Design review of a minibinder against a DUF3010 family protein

The target is a DUF3010 family protein from Bacteroidota.

Target sequence: MKVIAIDINGSRVIFYAVERLADGSFANITGGFKSITVKDDYDNEEIREFQSTVHSFFDNLNPDRIGVIKRMTKGMFAASPVSFKLEGLIQCYKNRDIEFISPVTLTAHFKKNAFTLAPQFNYQTDAARLAQYLFS

Starting binder sequence: DLFAERVAKQLIKAKSKAEIARILDGYTVPEGQRVLDWHLENAAPLSEELAGLGRFIRRVIDAKEEREEREANQ

Predicted complex (target, then binder):
Amino acid sequence: MKVIAIDINGSRVIFYAVERLADGSFANITGGFKSITVKDDYDNEEIREFQSTVHSFFDNLNPDRIGVIKRMTKGMFAASPVSFKLEGLIQCYKNRDIEFISPVTLTAHFKKNAFTLAPQFNYQTDAARLAQYLFS
Amino acid sequence: DLFAERVAKQLIKAKSKAEIARILDGYTVPEGQRVLDWHLENAAPLSEELAGLGRFIRRVIDAKEEREEREANQ
């Protein structure tokens, strides 16, 4: 079983991909595709390249589940407009539905369950938490 | 962890993201992680806004860590 977890932080999209092996262990299959930053979301070519690159990454891994951490649209901690533009481009992936998981759901889950994955970089921690949740 | 609880409650009362970042900048990355852990355990489950604060705290701590790693590699 393979999952891709996505954490969108402004114009930076962070990926963590995990496979559960036959022996029940987890393998990090993210490879070098750790994050993408969009420099100019008003550049049509950059936006098309972002979408194409991300959808190809999904196709190449052929995951069973793809999840995005849901963000607030209002209040002090609302996500930026560019982040929702990038979320929409991810959501347009035609070969598998994107699941949107709230931070409250993740926090509640990890109150009852130990976080056992070991992301290579700390900035991947929230994506890795979502990845582990998607196997539950 | 009385330290983490005290700081986390201070962050909940802050009136801006800039104030939160300023408060967290006064602590080391490990200290900030303790604050985040308390918040995730005790505050973040209570509402979407408090969960959003938790994600912001993590981003501030991660940015500080990345900056310190860059400076160490000069």

Every structure described here, and every gain, loss or lack of change in affinity, is a computational estimate rather than a measurement.

The first mutant put isoleucine in place of Leu2, tyrosine in place of His39 and methionine in place of Leu40. Leu2 in the binder's first helix and His39 in its third had no stable target contact, while Leu40 grazed target Thr107. The predicted effect was strongly negative. No reliable pose emerged, and the sparse original contacts did not explain why.

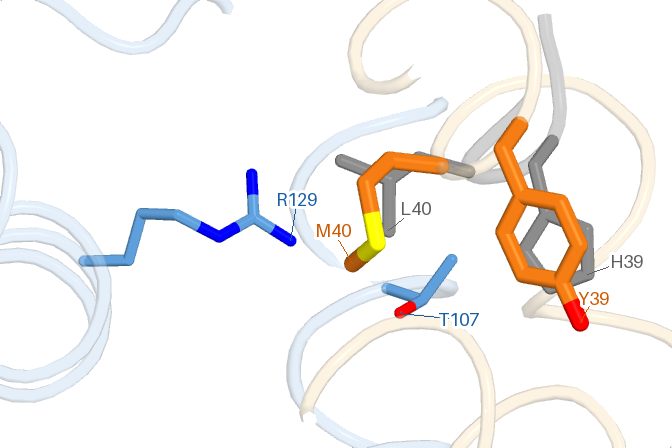
Methionine in place of Leu40 and tyrosine in place of His39, with target Thr107 and Arg129; old side chains are gray, new ones orange and target residues blue. These views use one predicted model apiece and draw its polar contacts as dashes; the discussion ignores those that don't recur across predictions.

The next mutant had glutamine in place of Glu41, a third-helix residue at the fringe of target Lys111. This was expected to enhance affinity, and it became the parent sequence. Glutamine touched that lysine just as lightly, while binder Ala51 gained packing against target Val104. Removing an acid near a lysine is not an obvious gain, so a small shift in how the binder sat may have been responsible.

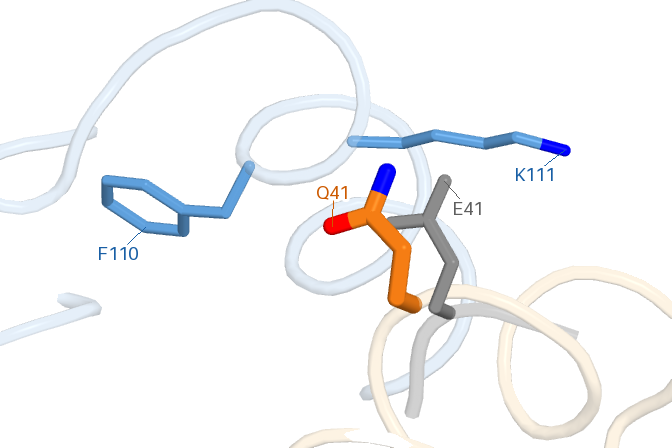
Glutamine in place of Glu41, with target Phe110 and Lys111.

Glycine in place of Ala14, lysine in place of Arg58 and glutamine in place of Glu66 were tried together. Ala14, in a loop, brushed target Met76. In the fourth helix, Arg58 lay against target Thr125 and formed a salt bridge with target Asp126, close to the like charge of target Arg129, while Glu66 paired with target Arg12. The combination was expected to reduce affinity sharply and gave no dependable pose. Altering both salt bridges was a plausible cause, though no single mutation could be blamed.

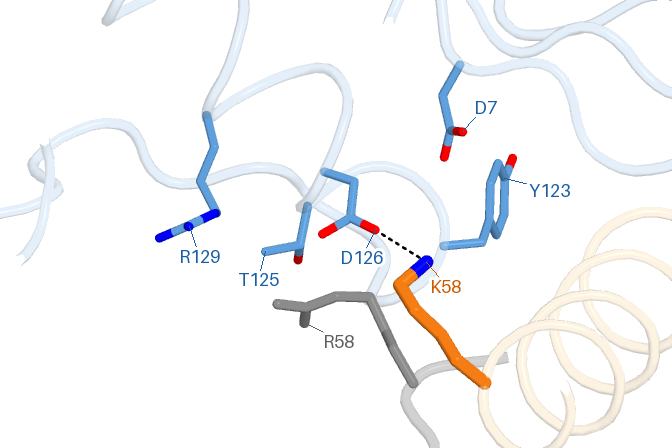
Lysine in place of Arg58, with target Asp7, Tyr123, Thr125, Asp126 and Arg129.

Tryptophan was then tried in place of Glu65, a fourth-helix residue that packed and hydrogen-bonded with target Asn122. Predicted affinity was essentially unchanged, and the parent sequence was kept. Tryptophan still lay against the asparagine, but the hydrogen bond disappeared, as did the salt bridge from binder Glu66 to target Arg12. The broad ring may have compensated for those losses.

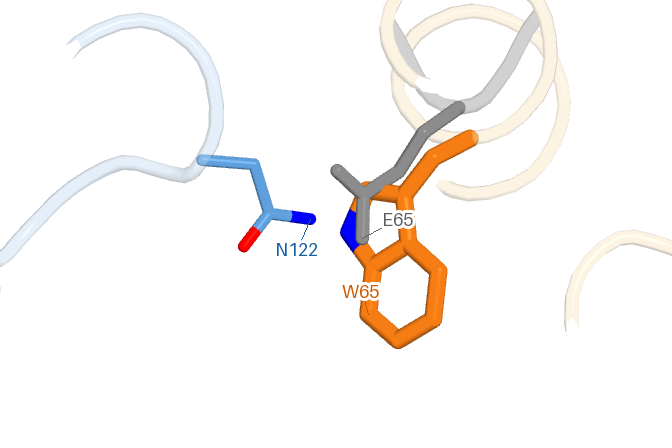
Tryptophan in place of Glu65, with target Asn122.

Another mutant changed the fourth helix with isoleucine in place of both Glu48 and Leu53, and phenylalanine in place of Arg59. Glu48 had rested on target Val104, Leu53 on target Phe77, and Arg59 on target Asn9, to which it also hydrogen-bonded. The predicted effect was severely negative, with no trustworthy pose. Phenylalanine cannot supply that hydrogen bond, and isoleucine branches close to the backbone and suits helices less well, so any of the mutations could have contributed.

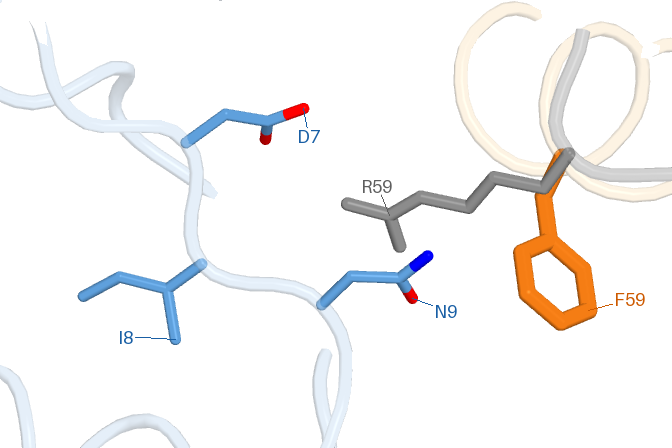
Phenylalanine in place of Arg59, with target Asp7, Ile8 and Asn9.

Valine in place of Ala14 enlarged the loop residue that skimmed target Met76. This mutation was expected to reduce affinity. Valine made the same marginal contact, so the interface offered no explanation; the loop itself may have accommodated a branched side chain poorly.

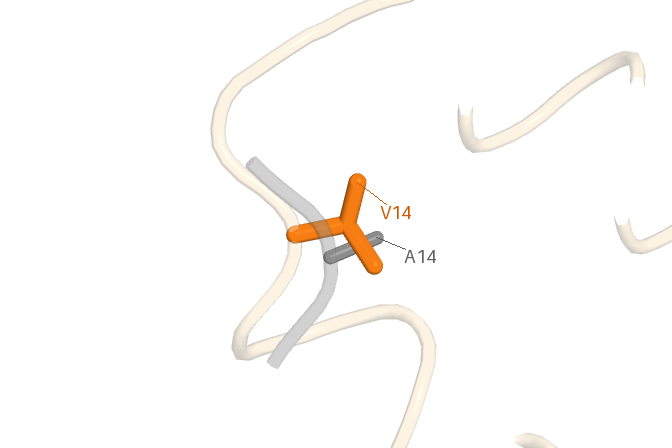
Valine in place of Ala14, with no target residue near enough to be drawn.

Glutamate in place of Arg58 reversed the charge of the residue that lay on target Thr125 and paired with target Asp126, near target Arg129. A large loss of affinity was predicted. The complex could not be modelled with confidence, probably because an acid now faced the aspartate. The nearby target arginine was apparently not enough to make a negative charge welcome.

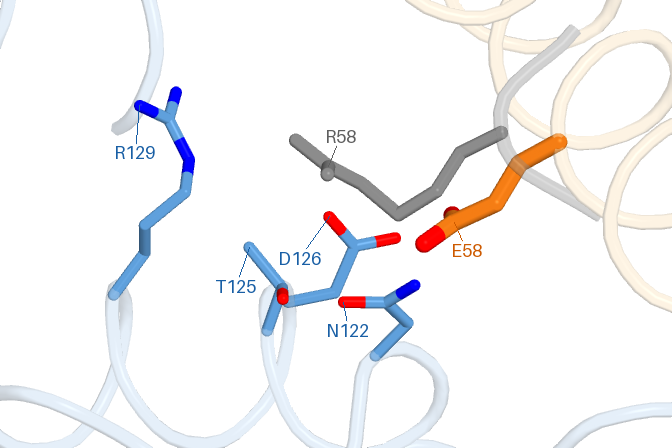
Glutamate in place of Arg58, with target Asn122, Thr125, Asp126 and Arg129.

Alanine in place of both Lys13 and Gln41 was combined with phenylalanine in place of Arg59. Lys13, in the first helix, had no lasting target contact, Gln41 lightly touched target Lys111, and Arg59 hydrogen-bonded to target Asn9. The predicted effect was strongly negative, and no reliable pose was found. Both mutants carrying Phe59 had now behaved this way, which suggested that this polar patch needed a polar partner, although the mutation was never tested alone.

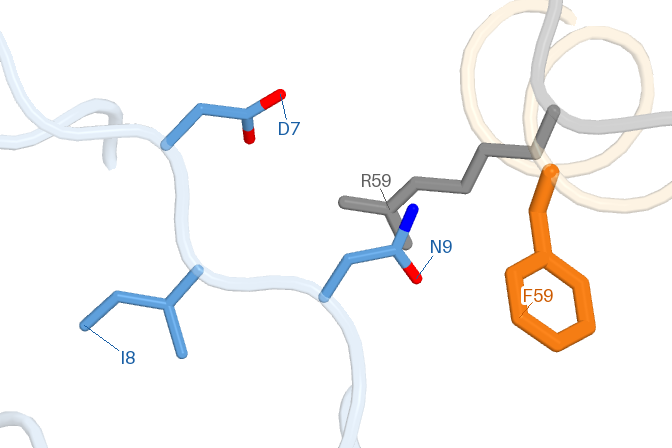
Phenylalanine in place of Arg59, with target Asp7, Ile8 and Asn9.

Methionine was next put in place of Glu48, which packed against target Val104. The mutant was expected to reduce affinity. Methionine reached target Met72 and Pro103 as well as Val104, but binder Glu49 moved from target Phe77 to Met72, binder Ala51 lost target Val104, and binder Arg55 lost target Pro103. The extra hydrophobic contact seemed to come at the expense of its neighbors' fit.

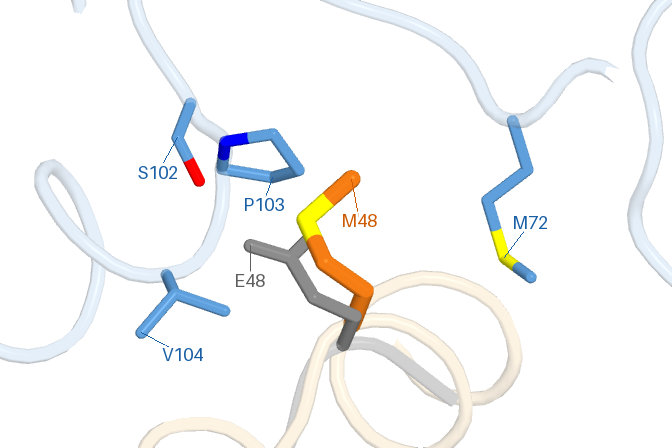
Methionine in place of Glu48, with target Met72, Ser102, Pro103 and Val104.

Histidine in place of Ala44 enlarged a third-helix residue that sat against target Thr107. The predicted effect was neutral, so the parent sequence stayed. Histidine only grazed target Lys111, and binder Pro45 shifted from target Thr107 to Ala108. The backbone of binder Ala43 gained a hydrogen bond to target Lys111, and binder Asp62 met target Tyr123. The binder appeared to make room by settling into a different but comparable arrangement.

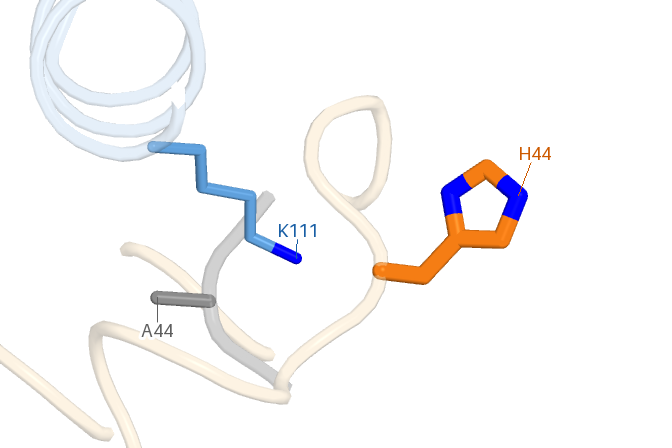
Histidine in place of Ala44, with target Lys111 and the old binder superimposed on the new pose.

Lysine in place of Glu65 reversed the charge of a residue hydrogen-bonded to target Asn122. Here the predicted effect was negative. Lysine scarcely reached the asparagine, and binder Glu66 lost its salt bridge to target Arg12. Since the tryptophan mutant had lost that bridge without penalty, poorer packing or the added positive charge was the likelier cause.

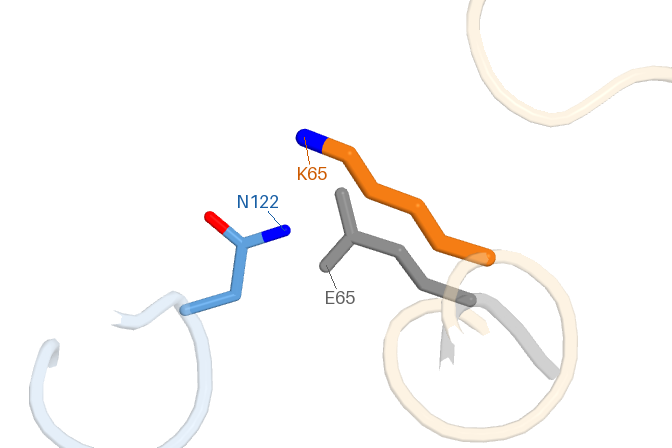
Lysine in place of Glu65, with target Asn122.

The following mutant carried serine in place of Ala8, glutamate in place of Leu46 and valine in place of Asp62. Ala8 in the first helix and Leu46 in the third had no persistent target contact, whereas Asp62 in the fourth lay against target Asn122. Together they were expected to enhance affinity greatly, and all were carried into the new parent sequence. Val62 packed against target Asn122 and Tyr123, and binder Gln41 gained a hydrogen bond to the backbone of target Lys111. Ser8 and Glu46 made no steady contact. A nonpolar side chain beside the tyrosine ring, sparing the cost of burying a charge, was a plausible explanation, but valine's share was not isolated.

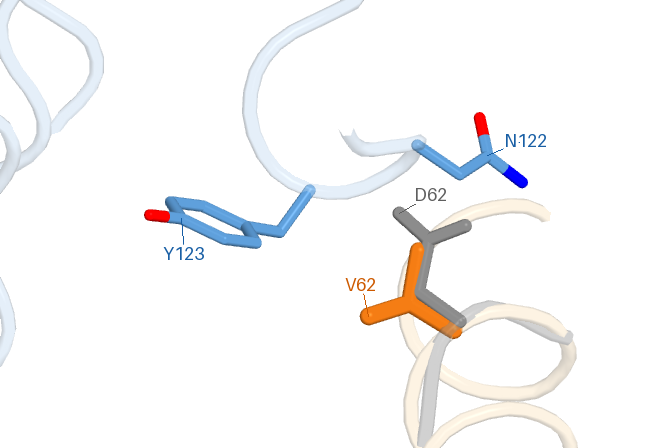
Valine in place of Asp62, with target Asn122 and Tyr123.

Isoleucine in place of Leu2, which had no stable contact with the target, was then tested alone. No appreciable change in affinity was predicted, and it was not retained. Isoleucine likewise made no contact. This pointed toward the mutations at binder positions 39 and 40 as the trouble in the first mutant, though the parent sequence had since changed.

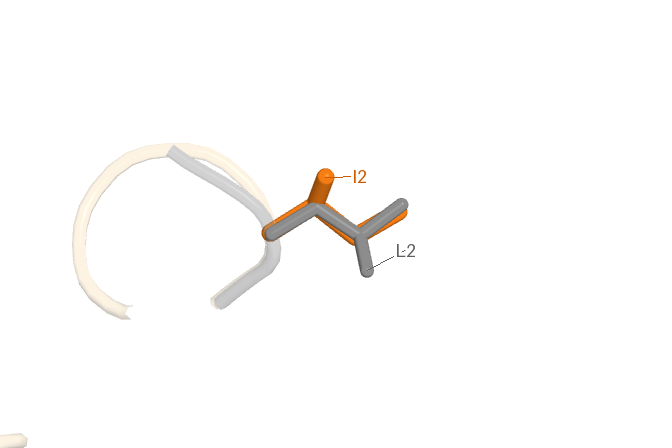
Isoleucine in place of Leu2, with no target residue within drawing range.

Leucine was put in place of Glu68, a fourth-helix residue with no steady hold on the target. The predicted effect was positive, and this mutant became the parent sequence. Leucine made no stable contact either, but binder Glu48 gained a hydrogen bond to target Ser102. Any benefit was presumably indirect, perhaps through the stability or placement of the helix.

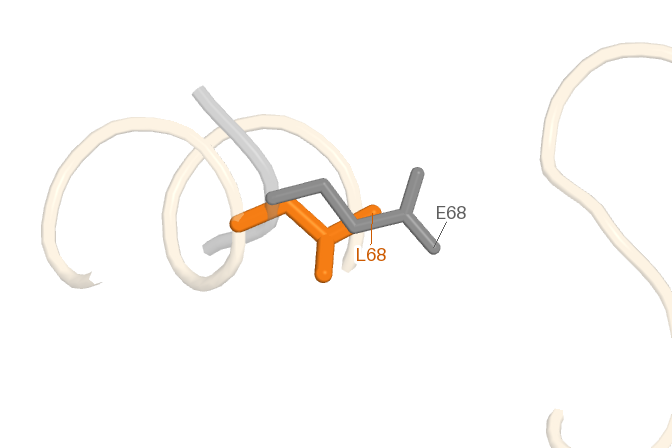
Leucine in place of Glu68, with no target residue close enough to show.

Arginine in place of Lys15, aspartate in place of Glu48 and glutamine in place of Glu66 came next. Lys15, in the loop, brushed target Met76; Glu48 bonded to target Ser102 and packed on Val104; and Glu66 paired with target Arg12. These mutations were expected to reduce affinity. Arg15 remained marginal, Asp48 only skimmed target Met72 and Val104, and Gln66 only grazed target Arg12 and Tyr123. Binder Pro45 also lost its packing on target Lys111. Shortening one acid and neutralizing the other probably cost useful polar contacts, though their effects could not be separated.

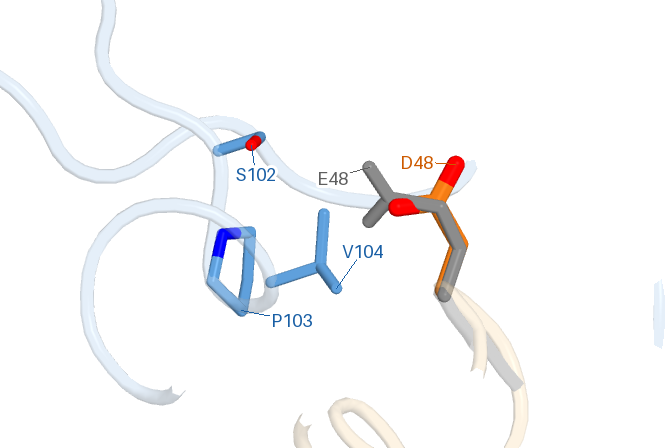
Aspartate in place of Glu48, with target Ser102, Pro103 and Val104.

A further mutant had valine in place of Ala51, glutamine in place of Glu65 and arginine in place of Glu66. Ala51, in the fourth helix, sat against target Pro103 and Val104, Glu65 lay on target Asn122, and Glu66 formed the bridge to target Arg12. The predicted effect was strongly negative. Val51 added contact with target Thr107 and Gln65 hydrogen-bonded to target Asn122, but Arg66 placed a positive charge beside target Arg12. Binder Glu48 gained packing on target Met72, while hydrogen bonds were lost from binder Gln41, Ala44 and Glu48 to target Lys111, Thr107 and Ser102, respectively. Charge repulsion, crowding by valine, or both may have displaced the binder.

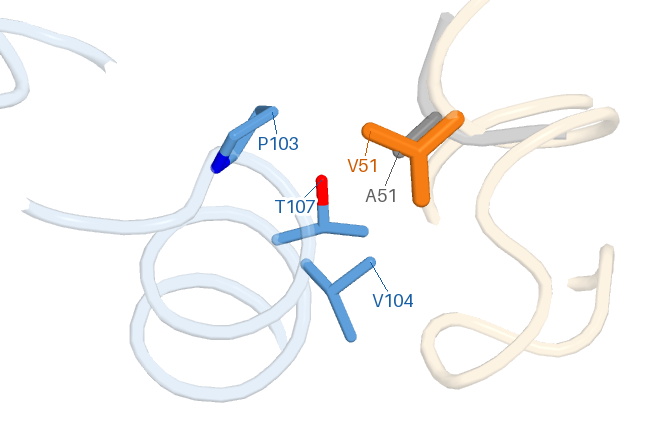
Valine in place of Ala51, with target Pro103, Val104 and Thr107.

The best design overall was the Leu68 mutant, which also carried Ser8, Gln41, Glu46 and Val62. It was expected to enhance affinity greatly over the starting binder, and its interface was modelled with confidence.

Final binder sequence: DLFAERVSKQLIKAKSKAEIARILDGYTVPEGQRVLDWHLQNAAPESEELAGLGRFIRRVIVAKEERLEREANQ

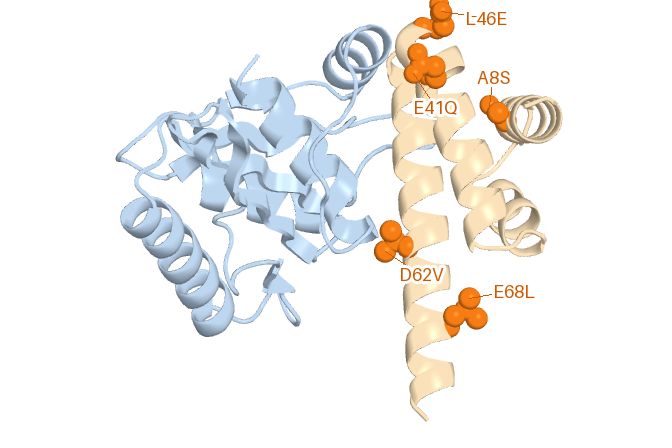
The whole final complex, with the target pale blue, the binder pale orange and side chains that differ from the start as orange spheres.

For this target, the predictions favored a binder that combined hydrophobic packing with well-placed charges. Binder Lys17, Ile20, Glu49, Leu53 and Phe56 gathered around target Phe77, suggesting a need for nonpolar surface there, although none was varied alone. Binder Arg55 paired with target Asp7 and Asp126, Arg58 with Asp126, and Arg59 hydrogen-bonded to target Asn9. These arginines appeared worth keeping, with the most direct evidence at position 58.

Along the target helix bearing Pro103, Val104, Thr107 and Lys111, the favored binder had glutamine at 41, alanine and proline at 44 and 45, full-length glutamate at 48 and a small alanine at 51. It also placed valine at 62 against target Asn122 and Tyr123, glutamate at 66 opposite target Arg12, and leucine at 68 outside the interface. Binder position 65 tolerated glutamate or tryptophan. The predictions argued against an acid at 58, lysine at 65, methionine at 48 and valine at 14 and, less certainly because they came in combinations, phenylalanine at 59 and arginine at 66.